# Shaping a minibinder against a Ferrimonas DUF4826 protein

A methionine on a helix of the target, a DUF4826 domain-containing protein from Ferrimonas, sits amid a cluster of hydrophobic side chains from a 71-residue helical minibinder. Charged and polar target residues flank this greasy patch. Every structure and binding outcome here is computed rather than measured.

Target sequence, possibly one domain of the protein: MTEQANVEQQQAAWVREQFQKANKFMAEKGILPGKVIMKESRHLAPMIAIWKIEENGPRKRRYWVLSGDLPTDMVAESAAPNARELVRHFSLSWQMKAENLLQSQDPTQQQMARLLINRAEGLGQMHRDDRIWGDMPMVS

Starting binder: MKPLSWSELLELGDKGEDRELFLELFRRIFARHRNASKEYLEELLEDLREVFPEYFSDEDYEAFREAIRRR

In silico complex, binder last:
Amino acid sequence: MTEQANVEQQQAAWVREQFQKANKFMAEKGILPGKVIMKESRHLAPMIAIWKIEENGPRKRRYWVLSGDLPTDMVAESAAPNARELVRHFSLSWQMKAENLLQSQDPTQQQMARLLINRAEGLGQMHRDDRIWGDMPMVS
Amino acid sequence: MKPLSWSELLELGDKGEDRELFLELFRRIFARHRNASKEYLEELLEDLREVFPEYFSDEDYEAFREAIRRR
Repeated sequence: MTEQANVEQQQAAWVREQFQKANKFMAEKGILPGKVIMKESRHLAPMIAIWKIEENGPRKRRYWVLSGDLPTDMVAESAAPNARELVRHFSLSWQMKAENLLQSQDPTQQQMARLLINRAEGLGQMHRDDRIWGDMPMVS
Repeated sequence: MKPLSWSELLELGDKGEDRELFLELFRRIFARHRNASKEYLEELLEDLREVFPEYFSDEDYEAFREAIRRR
């Protein structure tokens, strides 16, 4: 067994764990998870996984779900046109919520808000990094 | 012991649709990035407008843009 094969197996297991986490999160929000739109989903192991998931319900609404080494969160499909812009959406959404939480007199909420800002800034850095998304043109 | 989950934290941070509060939170975000370049701040402004379009009138947007330009 090679070290490279070990790493690949660990990453695949991590991705499966993130999928389970995303489905559980949707169910907890009262939305029955259905099929995954793999074409629009992205896996950036071991940091984040971005899922586009269609509900199993009569309206067939679609949602973006973010999971990974950060909070799990979800928004309607219309919040972003693709996975890269979804990362920007959560980066800014979390910064807004964190600034609000810093107004709290609760030290635990303040501490968690600072952690949330750290994660949100990491998402912002990922969004701006063309190397992650391959958006830089290779031909003129 | 009742640890606060991230989901509960994110819900606590949601202020709803109070526009004036959103504008104040935008100002705080810009203040946190006060040492960033003008280019970064301009991108941040465009990002905020695209993500939260309902909370930016044309007047609000121009006020933020002018403040960045004067730096």

That methionine is Met96. Mutations are always in the binder, and each variant is compared with the parent, the best design so far.

## 1. Leu10 to Glu, Lys15 to Val, Leu25 to Lys

Predicted affinity falls steeply, and the complex cannot be modelled reliably. In the parent, Leu10 in helix 1 rests against the target's Asp73, Trp94, Lys97 and Leu116. Leu25 in helix 2 covers target Met96, Glu99 and Asn100, while loop residue Lys15 only grazes Asn100. Charging two interface leucines is probably costly, but the mutations cannot be judged separately.

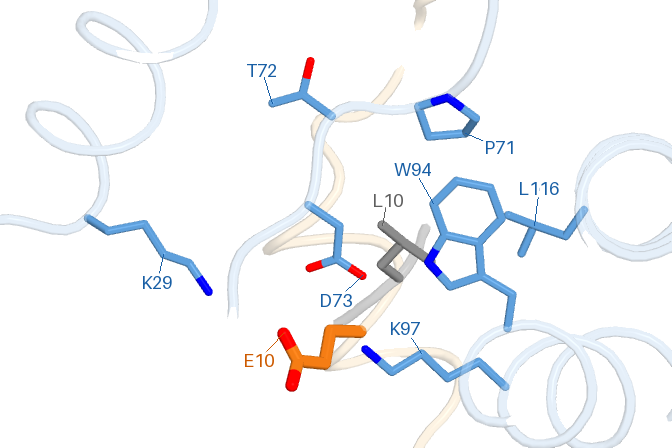
Leu10 to Glu near target Asp73, Trp94, Lys97 and Leu116, with the old side chain gray, the new one orange and target residues blue. The close-ups each come from a single predicted structure, whose polar contacts are dashed; the text follows the consensus of the predictions, so the two can differ.

## 2. Trp6 to Asp

Predicted binding is essentially unchanged. The helix 1 tryptophan spans the target's Pro71, Met112, Leu115 and Leu116, whereas aspartate reaches only Met112. Other contacts rearrange, with binder Leu9 trading target Leu101 for Thr108, which may compensate. The parent keeps Trp6.

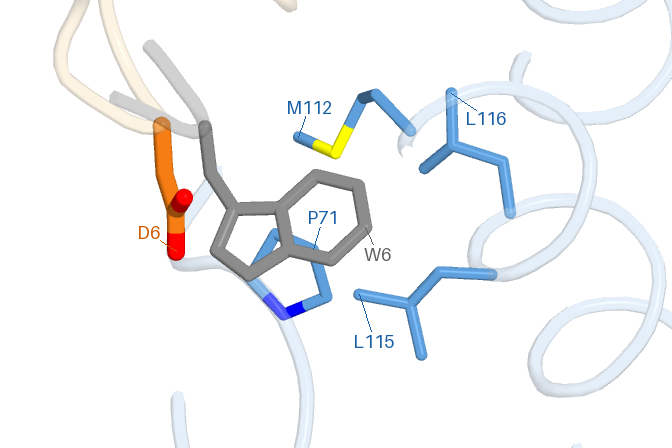
Trp6 to Asp beside target Pro71, Met112, Leu115 and Leu116.

## 3. Tyr61 to Lys

Predicted affinity holds level, and the parent stays. Neither side chain at this helix 4 position makes lasting contact with the target.

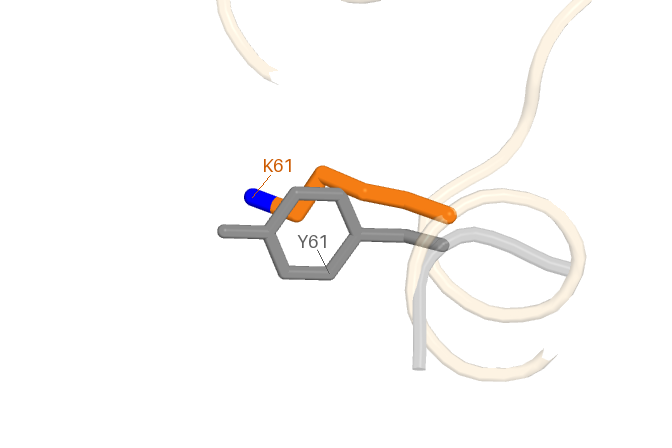
Tyr61 to Lys, with no target residue near enough to draw.

## 4. Ser7 to Gly

This mutation is expected neither to help nor to hurt, and it is not kept. Glycine gives up the hydrogen bond from helix 1 to the target's Lys29, so that bond appears dispensable.

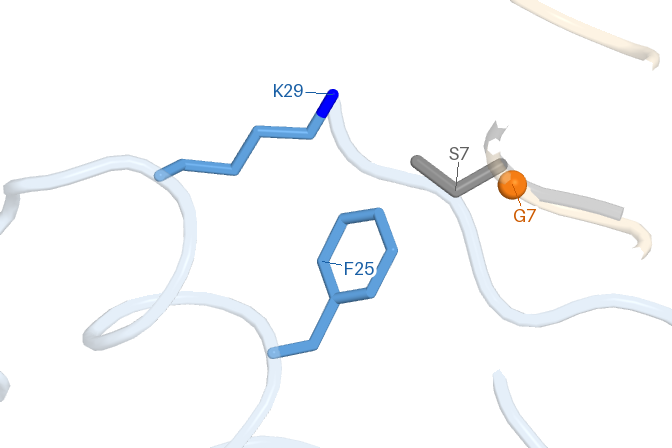
Ser7 to Gly near target Phe25 and Lys29.

## 5. Leu10 to His, Phe26 to Tyr, Arg28 to Asn

The combination is predicted to destabilize the complex severely, leaving no trustworthy binding arrangement. Histidine brings polarity to the Leu10 site. In helix 2, tyrosine adds a hydroxyl to a ring lying against target Met96, and asparagine shortens a side chain that meets Glu99 and hydrogen-bonds to Gln103. Any of these could contribute.

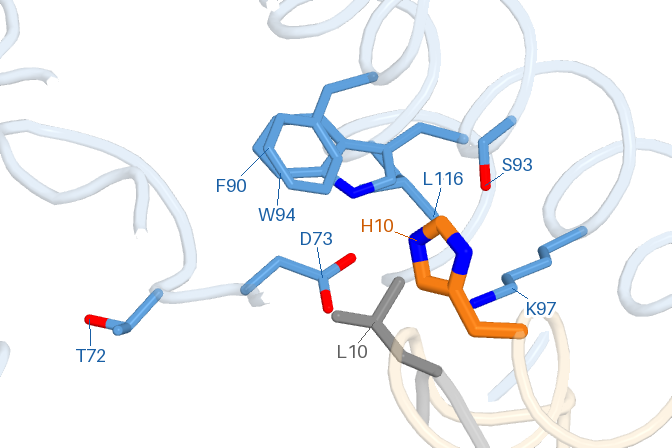
Leu10 to His, with the variant overlaid on the parent's pose, near target Asp73, Trp94, Lys97 and Leu116.

## 6. Val51 to Thr

Predicted binding is greatly reduced. Both side chains at this helix 3 position touch the target's His89 and Leu92, so lost contacts are not the explanation. Threonine has nearly valine's shape but replaces a methyl with a hydroxyl, which may pay a price for shedding water against a hydrophobic neighbor.

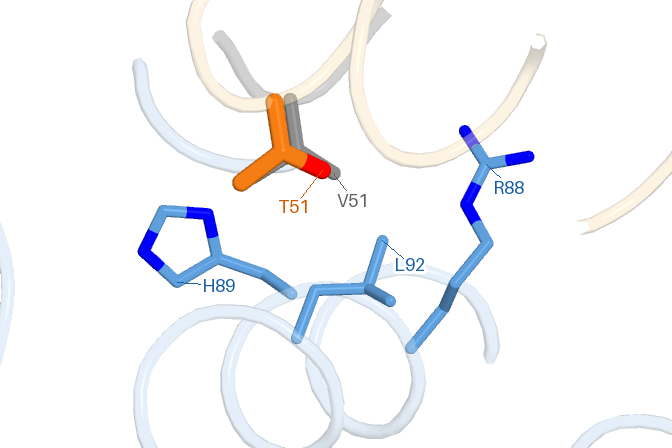
Val51 to Thr beside target Arg88, His89 and Leu92.

## 7. Glu11 to Asp

Predicted affinity rises, and this variant becomes the parent. Both acids form a salt bridge from helix 1 to the target's Lys29. The shorter, less flexible aspartate may hold it more economically, though the contacts show no difference.

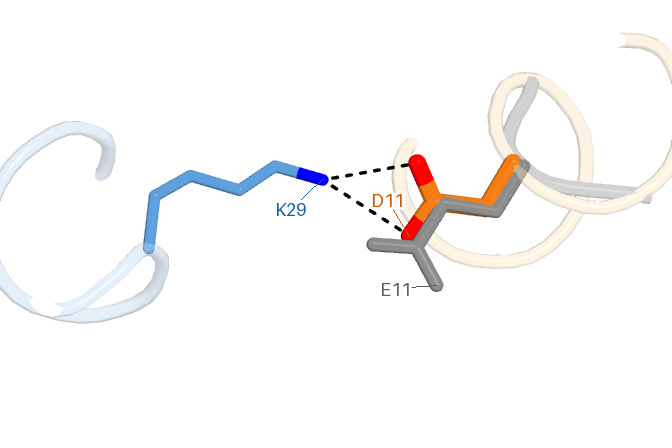
Glu11 to Asp facing target Lys29.

## 8. Arg28 to Ser

The mutation is expected to hurt considerably. Arginine lies along the target's Glu99 and Gln103 and hydrogen-bonds to the latter; serine touches only Glu99. Binder Asp14 also loses target Lys97. Arginine's reach probably matters here, as may its positive charge beside a glutamate.

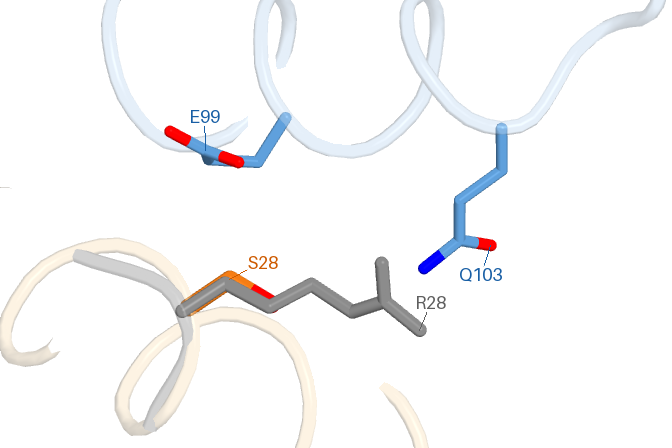
Arg28 to Ser beside target Glu99 and Gln103.

## 9. Leu25 to Asn, Arg32 to Lys, Val51 to Leu

Predicted affinity drops sharply, and no dependable model of the complex emerges. Asparagine removes hydrophobic cover from target Met96. Lysine keeps the charge but not the guanidinium of helix 2's Arg32, which forms a salt bridge with target Glu99 and touches Ile117. Leucine adds bulk at position 51. The loss cannot be assigned to any one change.

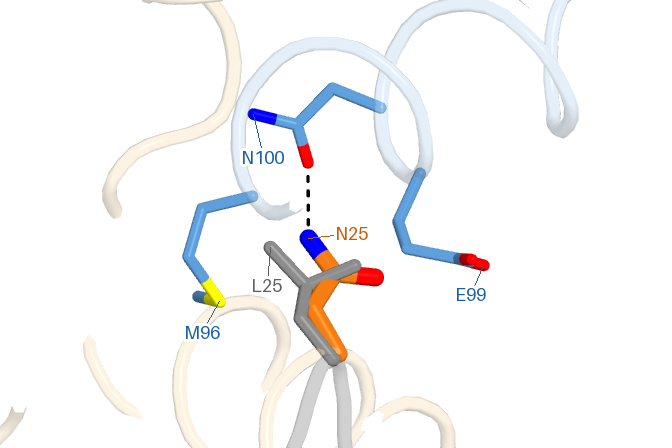
Leu25 to Asn beside target Met96, Glu99 and Asn100.

## 10. Ala36 to Arg

This mutation is predicted to stabilize the complex and joins Asp11 in the parent. Neither side chain at this loop position holds a persistent target contact. Nearby, binder His33 gains a hydrogen bond to target Gln95, while the Asp14 contact with Lys97 is lost. The benefit may be indirect, through the positioning of helix 2.

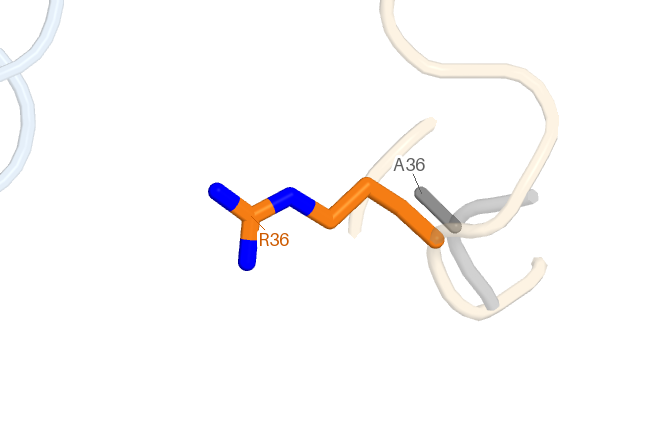
Ala36 to Arg, with no target residue within drawing range.

## 11. Phe22 to Ile, Leu44 to Phe, Val51 to Leu

Together these are expected to hurt badly. Ile22 in helix 2 still meets the target's Met96. In helix 3, Phe44 presses on target Leu92, which leucine only brushed, and Leu51 reaches Arg88 as well as His89 and Leu92. The added contacts do not explain the loss, though crowding might. Leu51 appears in both this setback and variant 9, but never alone.

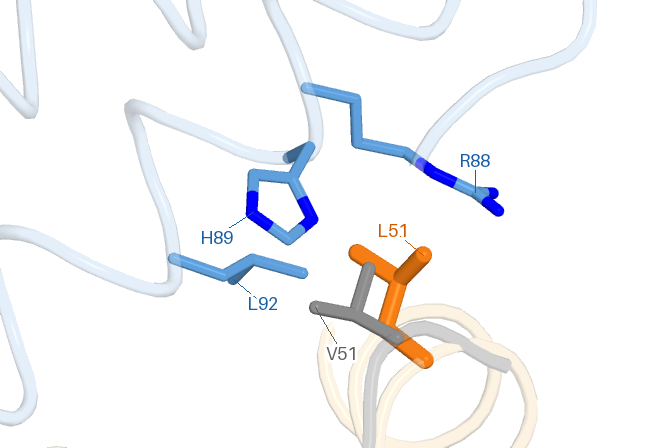
Val51 to Leu beside target Arg88, His89 and Leu92.

## 12. Tyr40 to Trp

Predicted binding stays about the same, so Tyr40 remains. Either ring in helix 3 leans against the target's Arg128, and the larger one finds no new partner.

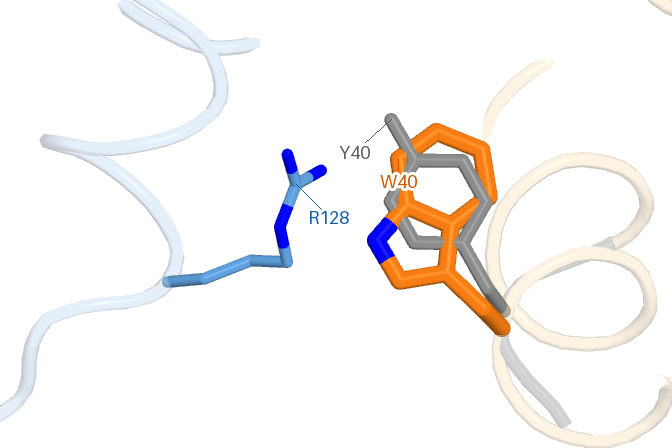
Tyr40 to Trp next to target Arg128.

## 13. Leu12 to Tyr

Predicted affinity falls a long way. The helix 1 leucine skims the target's Asn100, Leu101 and Gln109, whereas tyrosine settles against Gln109. Binder Asp14 gains a salt bridge to target Lys97 and Ser7 reaches target Phe25, but Tyr40 loses Arg128. The ring may disturb how the binder sits, although these contacts hardly account for so large a drop.

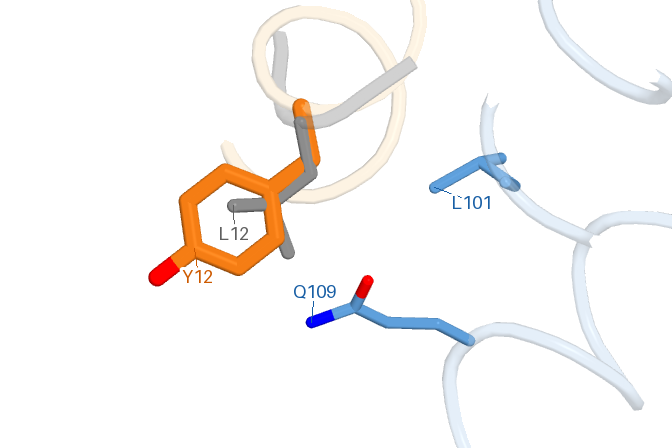
Leu12 to Tyr near target Leu101 and Gln109.

## 14. Gly13 to Ile

This mutation is predicted to destabilize the complex. Glycine in helix 1 makes a backbone hydrogen bond to the target's Asn100. With isoleucine, that bond disappears, the binder shifts, and Trp6 leaves target Pro71, Met112 and Leu115. New contacts, including a salt bridge from Arg36 to target Glu121, do not make up for it. A branched side chain probably prevents the backbone's close approach.

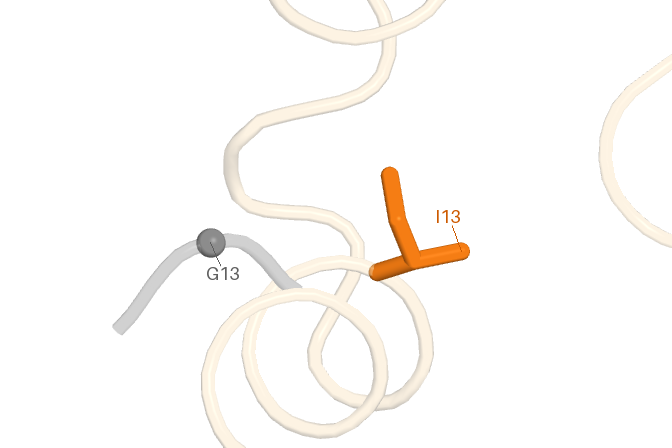
Gly13 to Ile, with the parent overlaid on the new pose and no target residue near enough to draw.

## 15. Leu4 to Met

Predicted binding is reduced. Both residues in this N-terminal loop touch the target's Met112, and binder Asp14 regains target Lys97. The contacts offer no explanation, though methionine's greater flexibility could carry a cost.

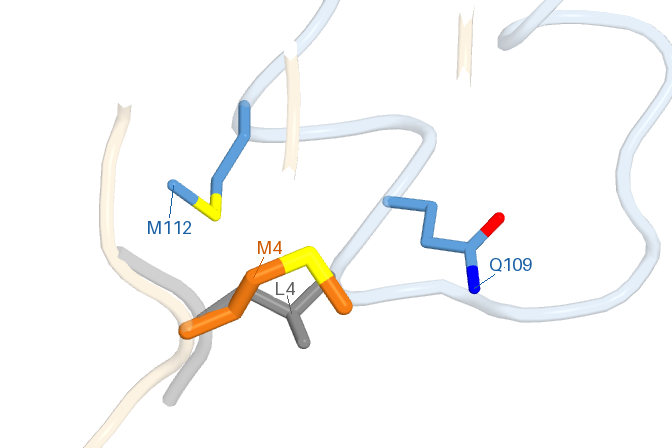
Leu4 to Met near target Gln109 and Met112.

## 16. Trp6 to Asp, Phe26 to Val, Arg71 to Gln

Predicted binding is improved, and all three mutations are kept. Asp6 again retains only target Met112, Val26 no longer reaches Met96, and the C-terminal position 71 stays clear of the target. Binder Arg36 gains a salt bridge to Glu121 and Ser7 meets target Phe25. Leu9 moves from target Leu101 to Thr108, while Leu10 loses Trp94 and Lys97. The smaller side chains may let the binder reseat, but none earns individual credit; Asp6 alone was neutral in an earlier parent.

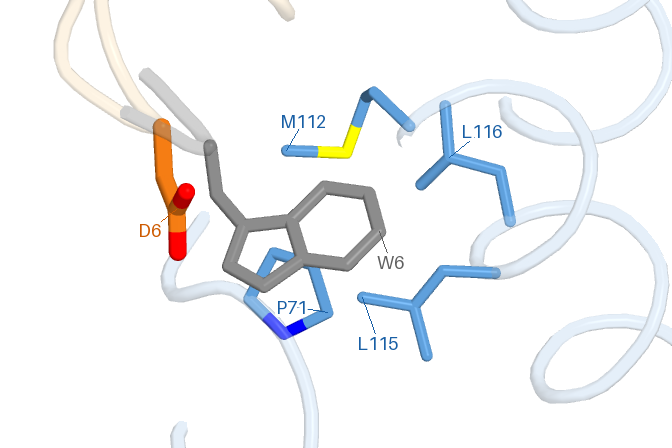
Trp6 to Asp alongside target Pro71, Met112, Leu115 and Leu116.

## The final design

Variant 16 is the best overall, carrying Asp6, Asp11, Val26, Arg36 and Gln71. Its interface is modelled with confidence, and its predicted binding is far better than the starting design's.

Final binder: MKPLSDSELLDLGDKGEDRELFLELVRRIFARHRNRSKEYLEELLEDLREVFPEYFSDEDYEAFREAIRRQ

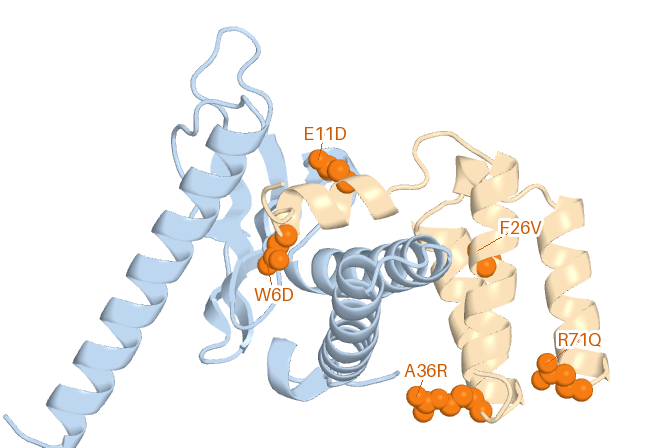
The final complex, with the target pale blue, the binder pale orange and side chains that differ from the start as orange spheres.

## What this target wants

The predictions favor hydrophobic cover for the target's Leu92 and Met96, supplied by binder Phe22, Leu25, Ile29, Leu48, Val51 and Phe52. The clearest evidence is for valine at 51. Leu10, against target Asp73 and Leu116, and Leu25 also seem worth keeping, though each was changed only in combinations.

Around this core, the models favor complementary charges: Asp11 for target Lys29, and the long Arg28 and Arg32 for Glu99, with Arg28 also reaching Gln103. Asp47 and Glu50 pair with target Arg88, but were never varied. Arg36 is expected to help, even without its eventual bridge to Glu121. Gly13 appears to let the backbone reach target Asn100.

The predictions argue against a hydroxyl at binder position 51, a short side chain at 28, bulky replacements at 12 or 13, and methionine at 4. More contact is not automatically better: the best predicted complex does without the aromatic rings at 6 and 26.